Student: A tyrosine on one of the target's helices meets several side chains of this nanobody at once. The target is a bacterial polymerase beta nucleotidyltransferase domain-containing protein.

Target sequence: MNLNRSEIFEILEKFAISKGLDFVAVYGSFHYGTQTPNSDIDILIDSSRIITYDELDEWANELEKSTGRKIDLITARLMISSLLCGHVWRLKDYTVIHGEPYVVNKEELLS

Starting nanobody: EVQLVESGGGVVQPGGSLRLSCVASRISVEYSVIAWYRQTPGNQRDWLATIEPSGTTEYADSVKGRFTVSRDNAKNTVYLQMNSLRPEDTALYYCRDWILKYWGQGTLVTVSS

Modelled complex:
């Protein structure tokens, strides 16, 4: 199953709505449009409610089944705190699929 | 490359305790999101517990109150203290760098009389 970028974005938008998420975006190759058939989908999410690690694992597995691709799913909270990922957040280097970020914590944004 | 090595597994009777260790190389556990998982044959790995750089910890409902995650930054080690062990806790236990998606090789815990 080789879904194109637009078909994958449609799946992600339905996912965002079905889970009640405030914000969903893609980064990495799907942001730049440089994805190959073997590219993972790098997904950034945010919500007003706490999302557990168990939920993140379950949702990644669900999205792997529906997209046929490996999923890298991370919350805005964790992205901001990650030395490897905070650059993506700070420079807005992502494509918005759904909504607006909810998490506003200046200490987490300042590094 | 990044390497995570679990140890401390073994055979223990129901109600017993074990402490698992996860020693990291080429990353600093102080600045990492480290999680513990377990796996039984034929099943997916189940998330158990996470410790974040802030010191914040989270636990799966199935182990809350019985398991405690901690870390020793000087030894670059994350621990899983497992108390009140039950036969259903028998599994291969893994640590994982949750952000970088690196897995350890696992350590076997067997709870039986």
């Amino acid at each position: 199953m080789n879904l194109n970028r637009s078909e994958i974005f449609e799946i992600l938008e339905k996912f965002a709505i079905s889970k009640g998420l405030d914000f969903v975006a893609v980064y990495g190759s799907f942001h730049y449009g440089t994805q190959t058939p073997n590219s993972d989908i790098d997904i950034l999410i945010d919500s007003s409610r706490i999302i557990t690690y168990d939920e993140l694992d379950e949702w990644a597995n669900e999205l792997e089944k529906s997209t046929g691709r490996k999923i890298d799913l991370i919350t805005a909270r964790l992205m901001i705190s990650s030395l490897l990922c905070g650059h993506v957040w700070r420079l807005k280097d992502y494509t918005v699929i759904h909504g607006e970020p909810y998490v506003v914590n200046k200490e987490e944004l300042l590094s | 490359e990044v390497q995570l090595v679990e140890s401390g597994g073994g055979v223990v009777q129901p109600g017993g305790s074990l402490r698992l260790s996860c020693v990291a190389s080429r990353i600093s556990v102080e600045y990492s999101v480290i999680a513990w998982y377990r796996q039984t044959p034929g099943n997916q790995r189940d998330w158990l517990a996470t410790i974040e750089p802030s010191g914040t910890t989270e636990y799966a409902d199935s182990v809350k109150g019985r398991f405690t995650v901690s870390r020793d930054n000087a030894k670059n080690t994350v621990y899983l203290q497992m108390n009140s062990l039950r036969p259903e806790d028998t599994a291969l236990y893994y640590c994982r760098d949750w952000i970088l998606k690196y897995w350890g090789q696992g350590t076997l815990v067997t709870v039986s009389s």

Tutor: That is the target's Tyr53, numbering each chain sequentially rather than by an antibody scheme. The structures here are computed, so every effect on binding is a prediction. Each round edits the baseline, the best design so far.

Student: How does T50P, in CDR2, compare with the starting design?

Tutor: Its predicted affinity falls far short. The binder's Thr50 rests against the target's Tyr53, and with proline no reliable complex emerges. Proline removes a hydroxyl and constrains the backbone, and either could matter.

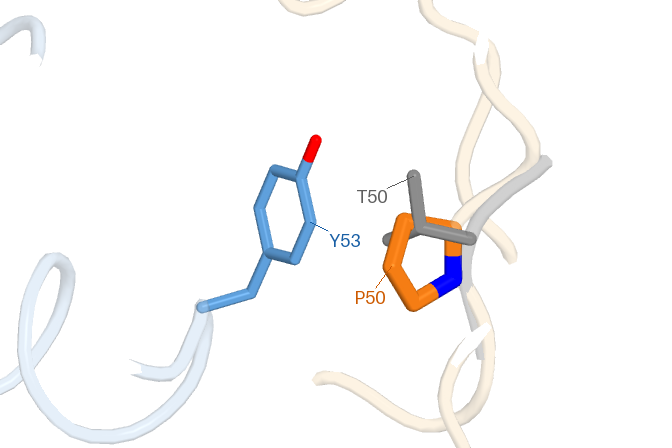
T50P overlaid on the earlier pose beside target Tyr53, with the old side chain gray, the new one orange and the target blue. Dashes in these pictures mark polar contacts in a single prediction; the text counts only contacts that most of the models share.

Student: I only want predicted gains. Does R96S, in CDR3, qualify?

Tutor: It doesn't; predicted binding drops sharply. The binder's Arg96 forms a salt bridge with the target's Asp57. Short, neutral serine cannot replace that pairing, which may explain why its placement is uncertain.

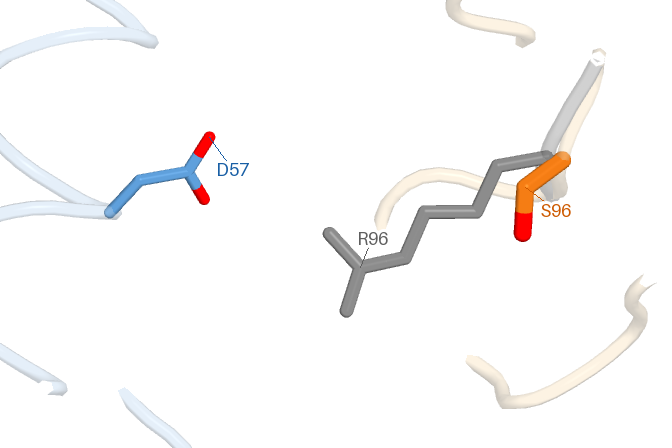
R96S overlaid on the earlier pose, with target Asp57.

Student: Where does V33I, in CDR1, land?

Tutor: Above the baseline in predicted affinity, so it carries forward. Valine packs against the target's Tyr53, while isoleucine, one carbon larger, also reaches Leu78. The binder's Ile99 gains contact with the target's Ser82 too. Fuller packing probably helps.

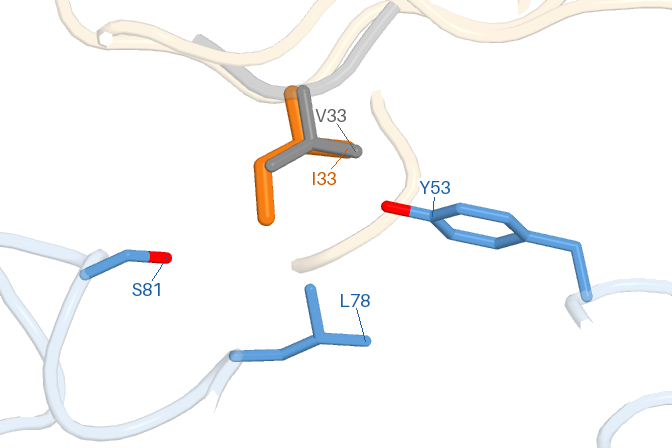
V33I with target Tyr53, Leu78 and Ser81.

Student: How does P53T, in the binder's CDR2, compare?

Tutor: It falls short in the prediction. Proline only grazes the target's Ser81, whereas threonine hydrogen-bonds to that residue's backbone. The new bond doesn't explain a decline; perhaps proline's rigidity supports the loop.

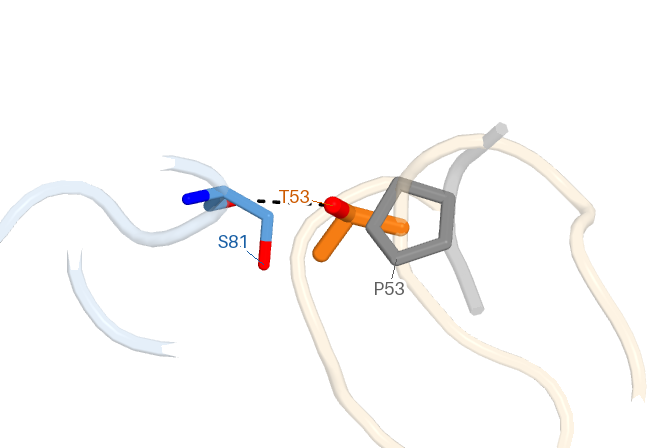
P53T with target Ser81.

Student: Does T50L qualify as a gain?

Tutor: No, expected binding goes far down. Threonine's contact with the target's Tyr53 gives way to an uncertain pose. Leucine often suits aromatic neighbors, but here it may be too bulky or miss the hydroxyl.

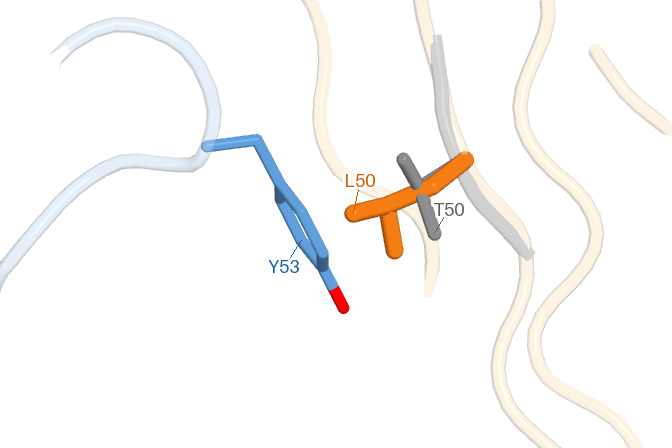
T50L overlaid on the earlier pose, with target Tyr53.

Student: Where does E52D, in CDR2, land?

Tutor: Far below the baseline, as modeled. The binder's Glu52 hydrogen-bonds to the target's Tyr53 and forms a salt bridge with Arg77. Aspartate keeps the charge but yields no dependable pose, suggesting that the extra carbon's reach matters.

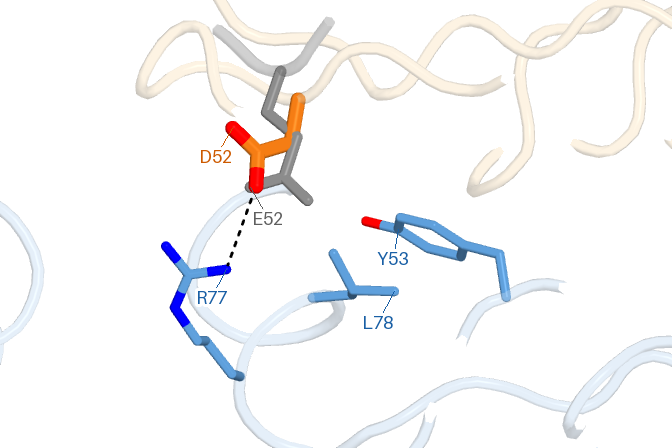
E52D with target Tyr53, Arg77 and Leu78.

Student: How does I99S, in CDR3, measure up?

Tutor: Its predicted affinity is much lower. The binder's Ile99 lies against the target's Ser82, and the serine variant has no convincing placement. Losing a branched hydrophobic side chain may weaken packing or unsettle the loop.

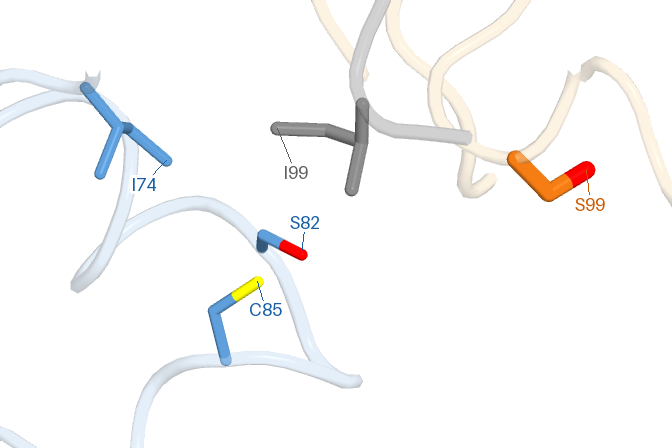
I99S overlaid on the earlier pose, with target Ile74, Ser82 and Cys85.

Student: Does I33W make the cut?

Tutor: It doesn't; computed binding falls steeply. Isoleucine fits against the target's Tyr53 and Leu78, but tryptophan leaves the binding mode unresolved. Its fused rings may exceed the available space.

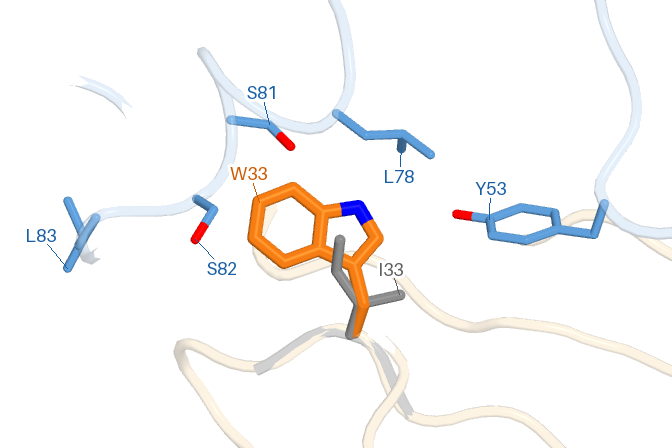
I33W overlaid on the earlier pose, with target Tyr53, Leu78 and Ser81 to Leu83.

Student: Where does L100F, in CDR3, stand?

Tutor: Far below in predicted affinity. The binder's Leu100 just brushes the target's Leu84 in this baseline, yet phenylalanine gives no trustworthy pose. So light a contact doesn't account for so large a loss.

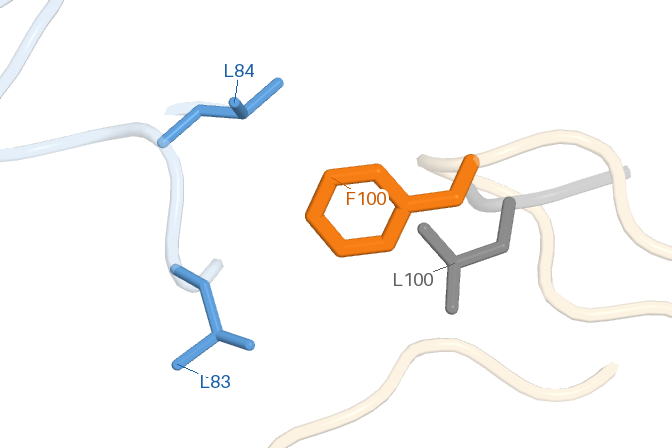
L100F with target Leu83 and Leu84.

Student: How does E52M compare?

Tutor: It is predicted to fall far short, with no settled pose. Methionine has length but lacks the carboxylate that engages the target's Tyr53 and Arg77. Taken with aspartate, this suggests the position needs both charge and reach.

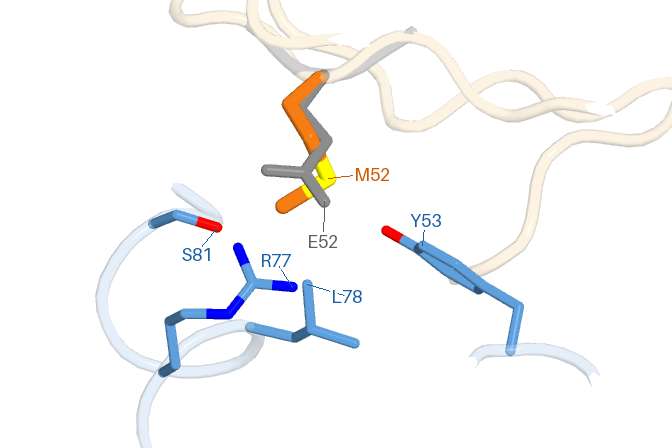
E52M overlaid on the earlier pose, with target Tyr53, Arg77, Leu78 and Ser81.

Student: Does W98L, in CDR3, qualify?

Tutor: No, modeled binding drops heavily. The binder's Trp98 spans the target's Tyr53, Leu56, Ile74 and Leu78. Leucine produces no credible complex, probably because it is too small to cover that hydrophobic patch.

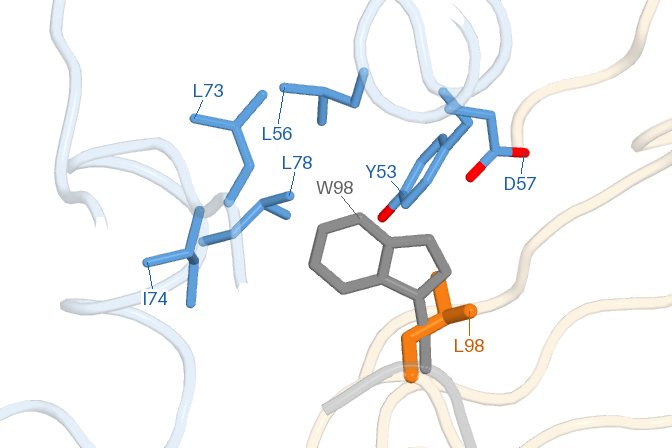
W98L overlaid on the earlier pose, with target residues including Tyr53, Leu56, Ile74 and Leu78.

Student: Where does L100I land?

Tutor: Far below the baseline, by prediction. Leucine's faint contact with the target's Leu84 gives way to an uncertain placement, although isoleucine is the same size. The contacts leave this unexplained; as with phenylalanine, the changed shape might disturb CDR3.

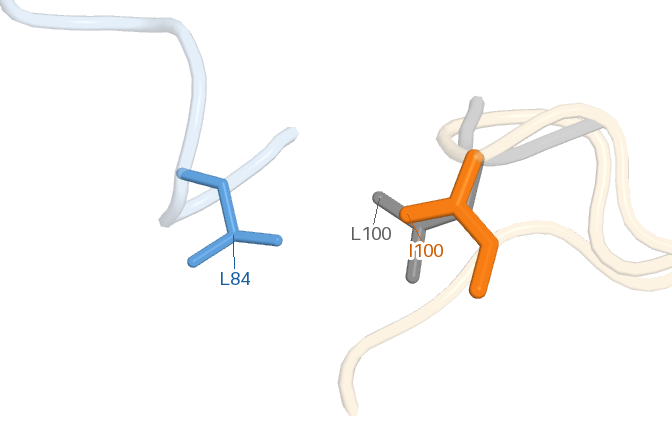
L100I overlaid on the earlier pose, with target Leu84.

Student: How does W98Y compare?

Tutor: Its expected affinity falls far short. Tyrosine keeps contact with the target's Tyr53 but loses Leu56, Ile74 and Leu78. The target's Asp57 also loses its salt bridge to the binder's Arg96, and its hydrogen bond and packing with framework Tyr37. Tryptophan's broad rings seem to hold neighboring contacts in place.

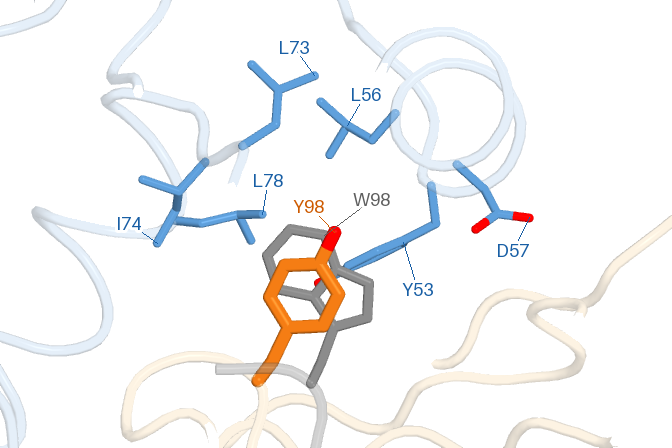
W98Y with target residues including Tyr53, Leu56, Asp57, Ile74 and Leu78.

Student: Does E58S, in CDR2, count as a gain?

Tutor: It does; predicted binding goes up, and Ser58 joins Ile33 in the baseline. Glutamate packs against the target's Tyr53, while serine scarcely reaches it. Reduced contact doesn't explain the gain, though shedding bulk, or negative charge facing an acidic helix, might.

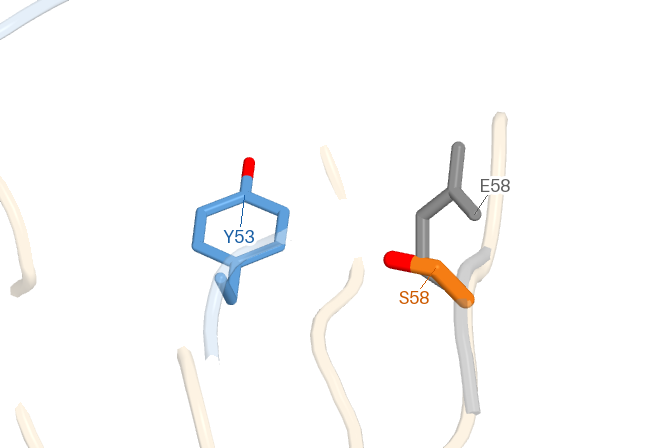
E58S with target Tyr53.

Student: Where does I99M land?

Tutor: Far below in the prediction. The binder's Ile99 now only skims the target's Ile74 and Ser82, yet methionine leaves the pose in doubt. Since serine also does poorly, isoleucine's branched shape may matter, perhaps within the loop itself.

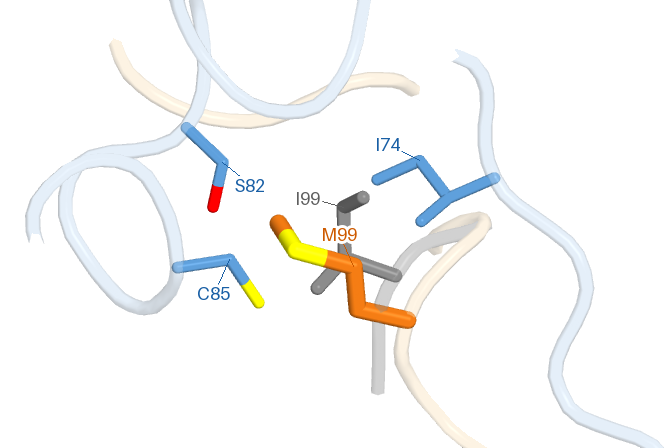
I99M overlaid on the earlier pose, with target Ile74, Ser82 and Cys85.

Student: How does W98L compare now that the binder has Ser58?

Tutor: Again its predicted affinity falls far short. Tryptophan still covers the target's Tyr53, Leu56, Ile74 and Leu78, and leucine still finds no reliable placement. Ser58 apparently cannot compensate for the missing rings.

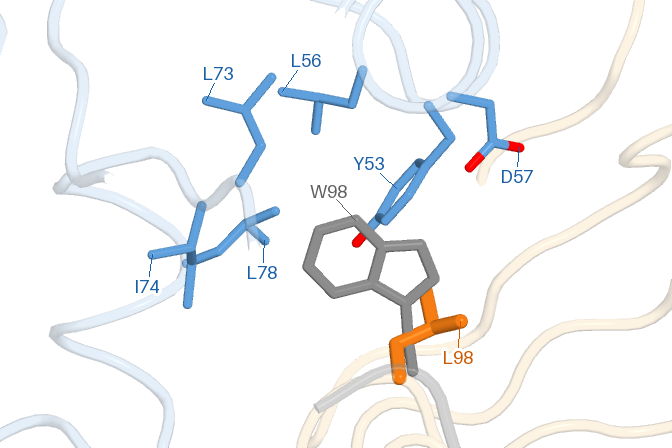
W98L overlaid on the earlier Ser58 design's pose, with target residues including Tyr53, Leu56, Ile74 and Leu78.

Student: Does I33F qualify?

Tutor: Yes, computed binding rises, and Phe33 enters the baseline. Isoleucine touches the target's Tyr53 and Leu78; phenylalanine gives up Tyr53, keeps Leu78 and adds Ser81 and Ser82. One flat ring seems to fill space that the smaller residues leave open and tryptophan may overfill.

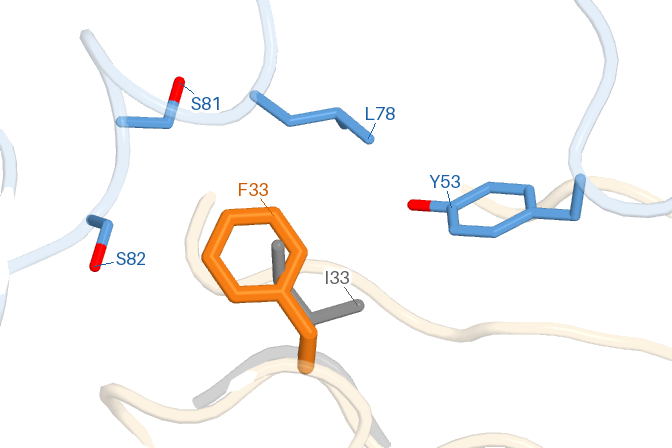
I33F with target Tyr53, Leu78, Ser81 and Ser82.

Student: Where does T50V land?

Tutor: Far below, as predicted affinity goes. Threonine sits against the target's Tyr53, and similarly shaped valine gives no dependable complex. Proline, leucine and valine all lack the hydroxyl, so it may be what matters, although no hydrogen bond from it to the target appears.

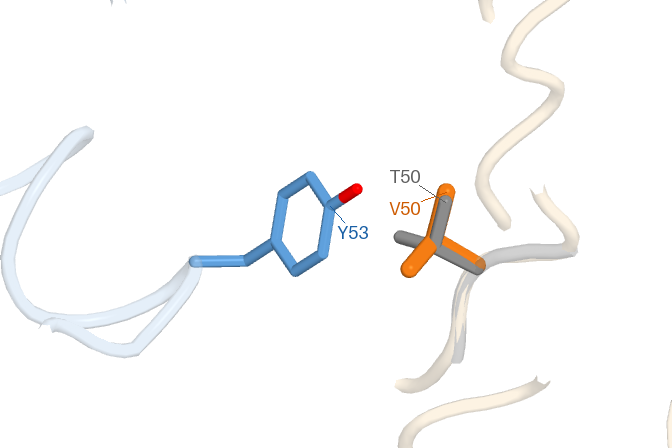
T50V overlaid on the earlier pose, with target Tyr53.

Student: How does S58R compare?

Tutor: It falls far short in the prediction. In this baseline serine packs against the target's Tyr53, while arginine leaves the pose unresolved. It may crowd that ring or repel the target's Arg77. Since serine also beats glutamate, small and neutral seems preferable.

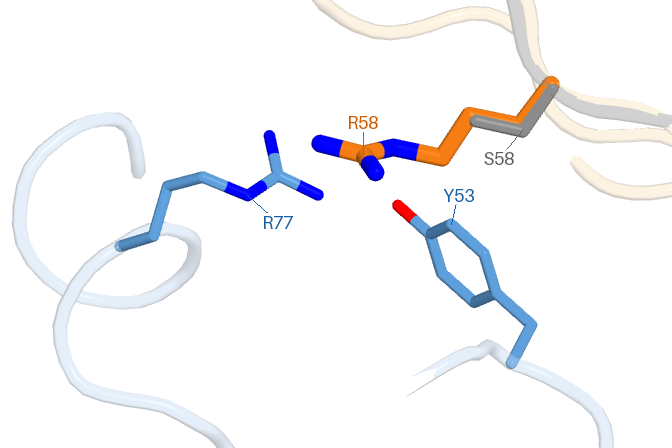
S58R overlaid on the earlier pose, with target Tyr53 and Arg77.

Student: Which design is best overall?

Tutor: The one with V33F, reached through isoleucine, and E58S. Its modeled interface is confident, and it is predicted to bind far better than the start.

Final nanobody: EVQLVESGGGVVQPGGSLRLSCVASRISVEYSFIAWYRQTPGNQRDWLATIEPSGTTSYADSVKGRFTVSRDNAKNTVYLQMNSLRPEDTALYYCRDWILKYWGQGTLVTVSS

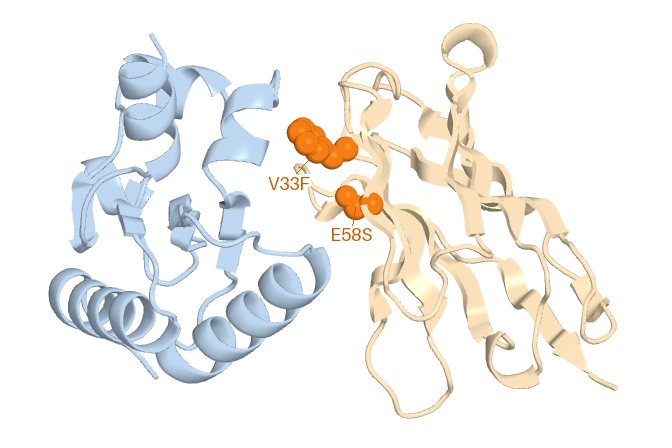
The final complex, with the target pale blue, the binder pale orange and side chains that differ from the start as orange spheres.

Student: So what does this target want from a binder?

Tutor: The predictions favor tryptophan at binder position 98, covering the target's Tyr53, Leu56, Ile74 and Leu78, and phenylalanine at 33, against Leu78, Ser81 and Ser82. They favor two salt bridges: binder Arg96 to target Asp57, and binder Glu52 to target Arg77, with Glu52 also hydrogen-bonding to Tyr53.

Beside that tyrosine, they prefer small hydroxyl-bearing side chains, the binder's Thr50 and Ser58. They also favor keeping the binder's Pro53, along with Ile99 and Leu100, which finish against the target's Leu84. The binder's Tyr31, Tyr37 and Trp47 add contacts, but no edit tests them.

The modeled results argue against shrinking binder residue 98, putting tryptophan at 33, shortening or neutralizing 52, removing the charge at 96, making 50 nonpolar or placing a long charged side chain at 58. Even conservative swaps at 99 and 100 are disfavored.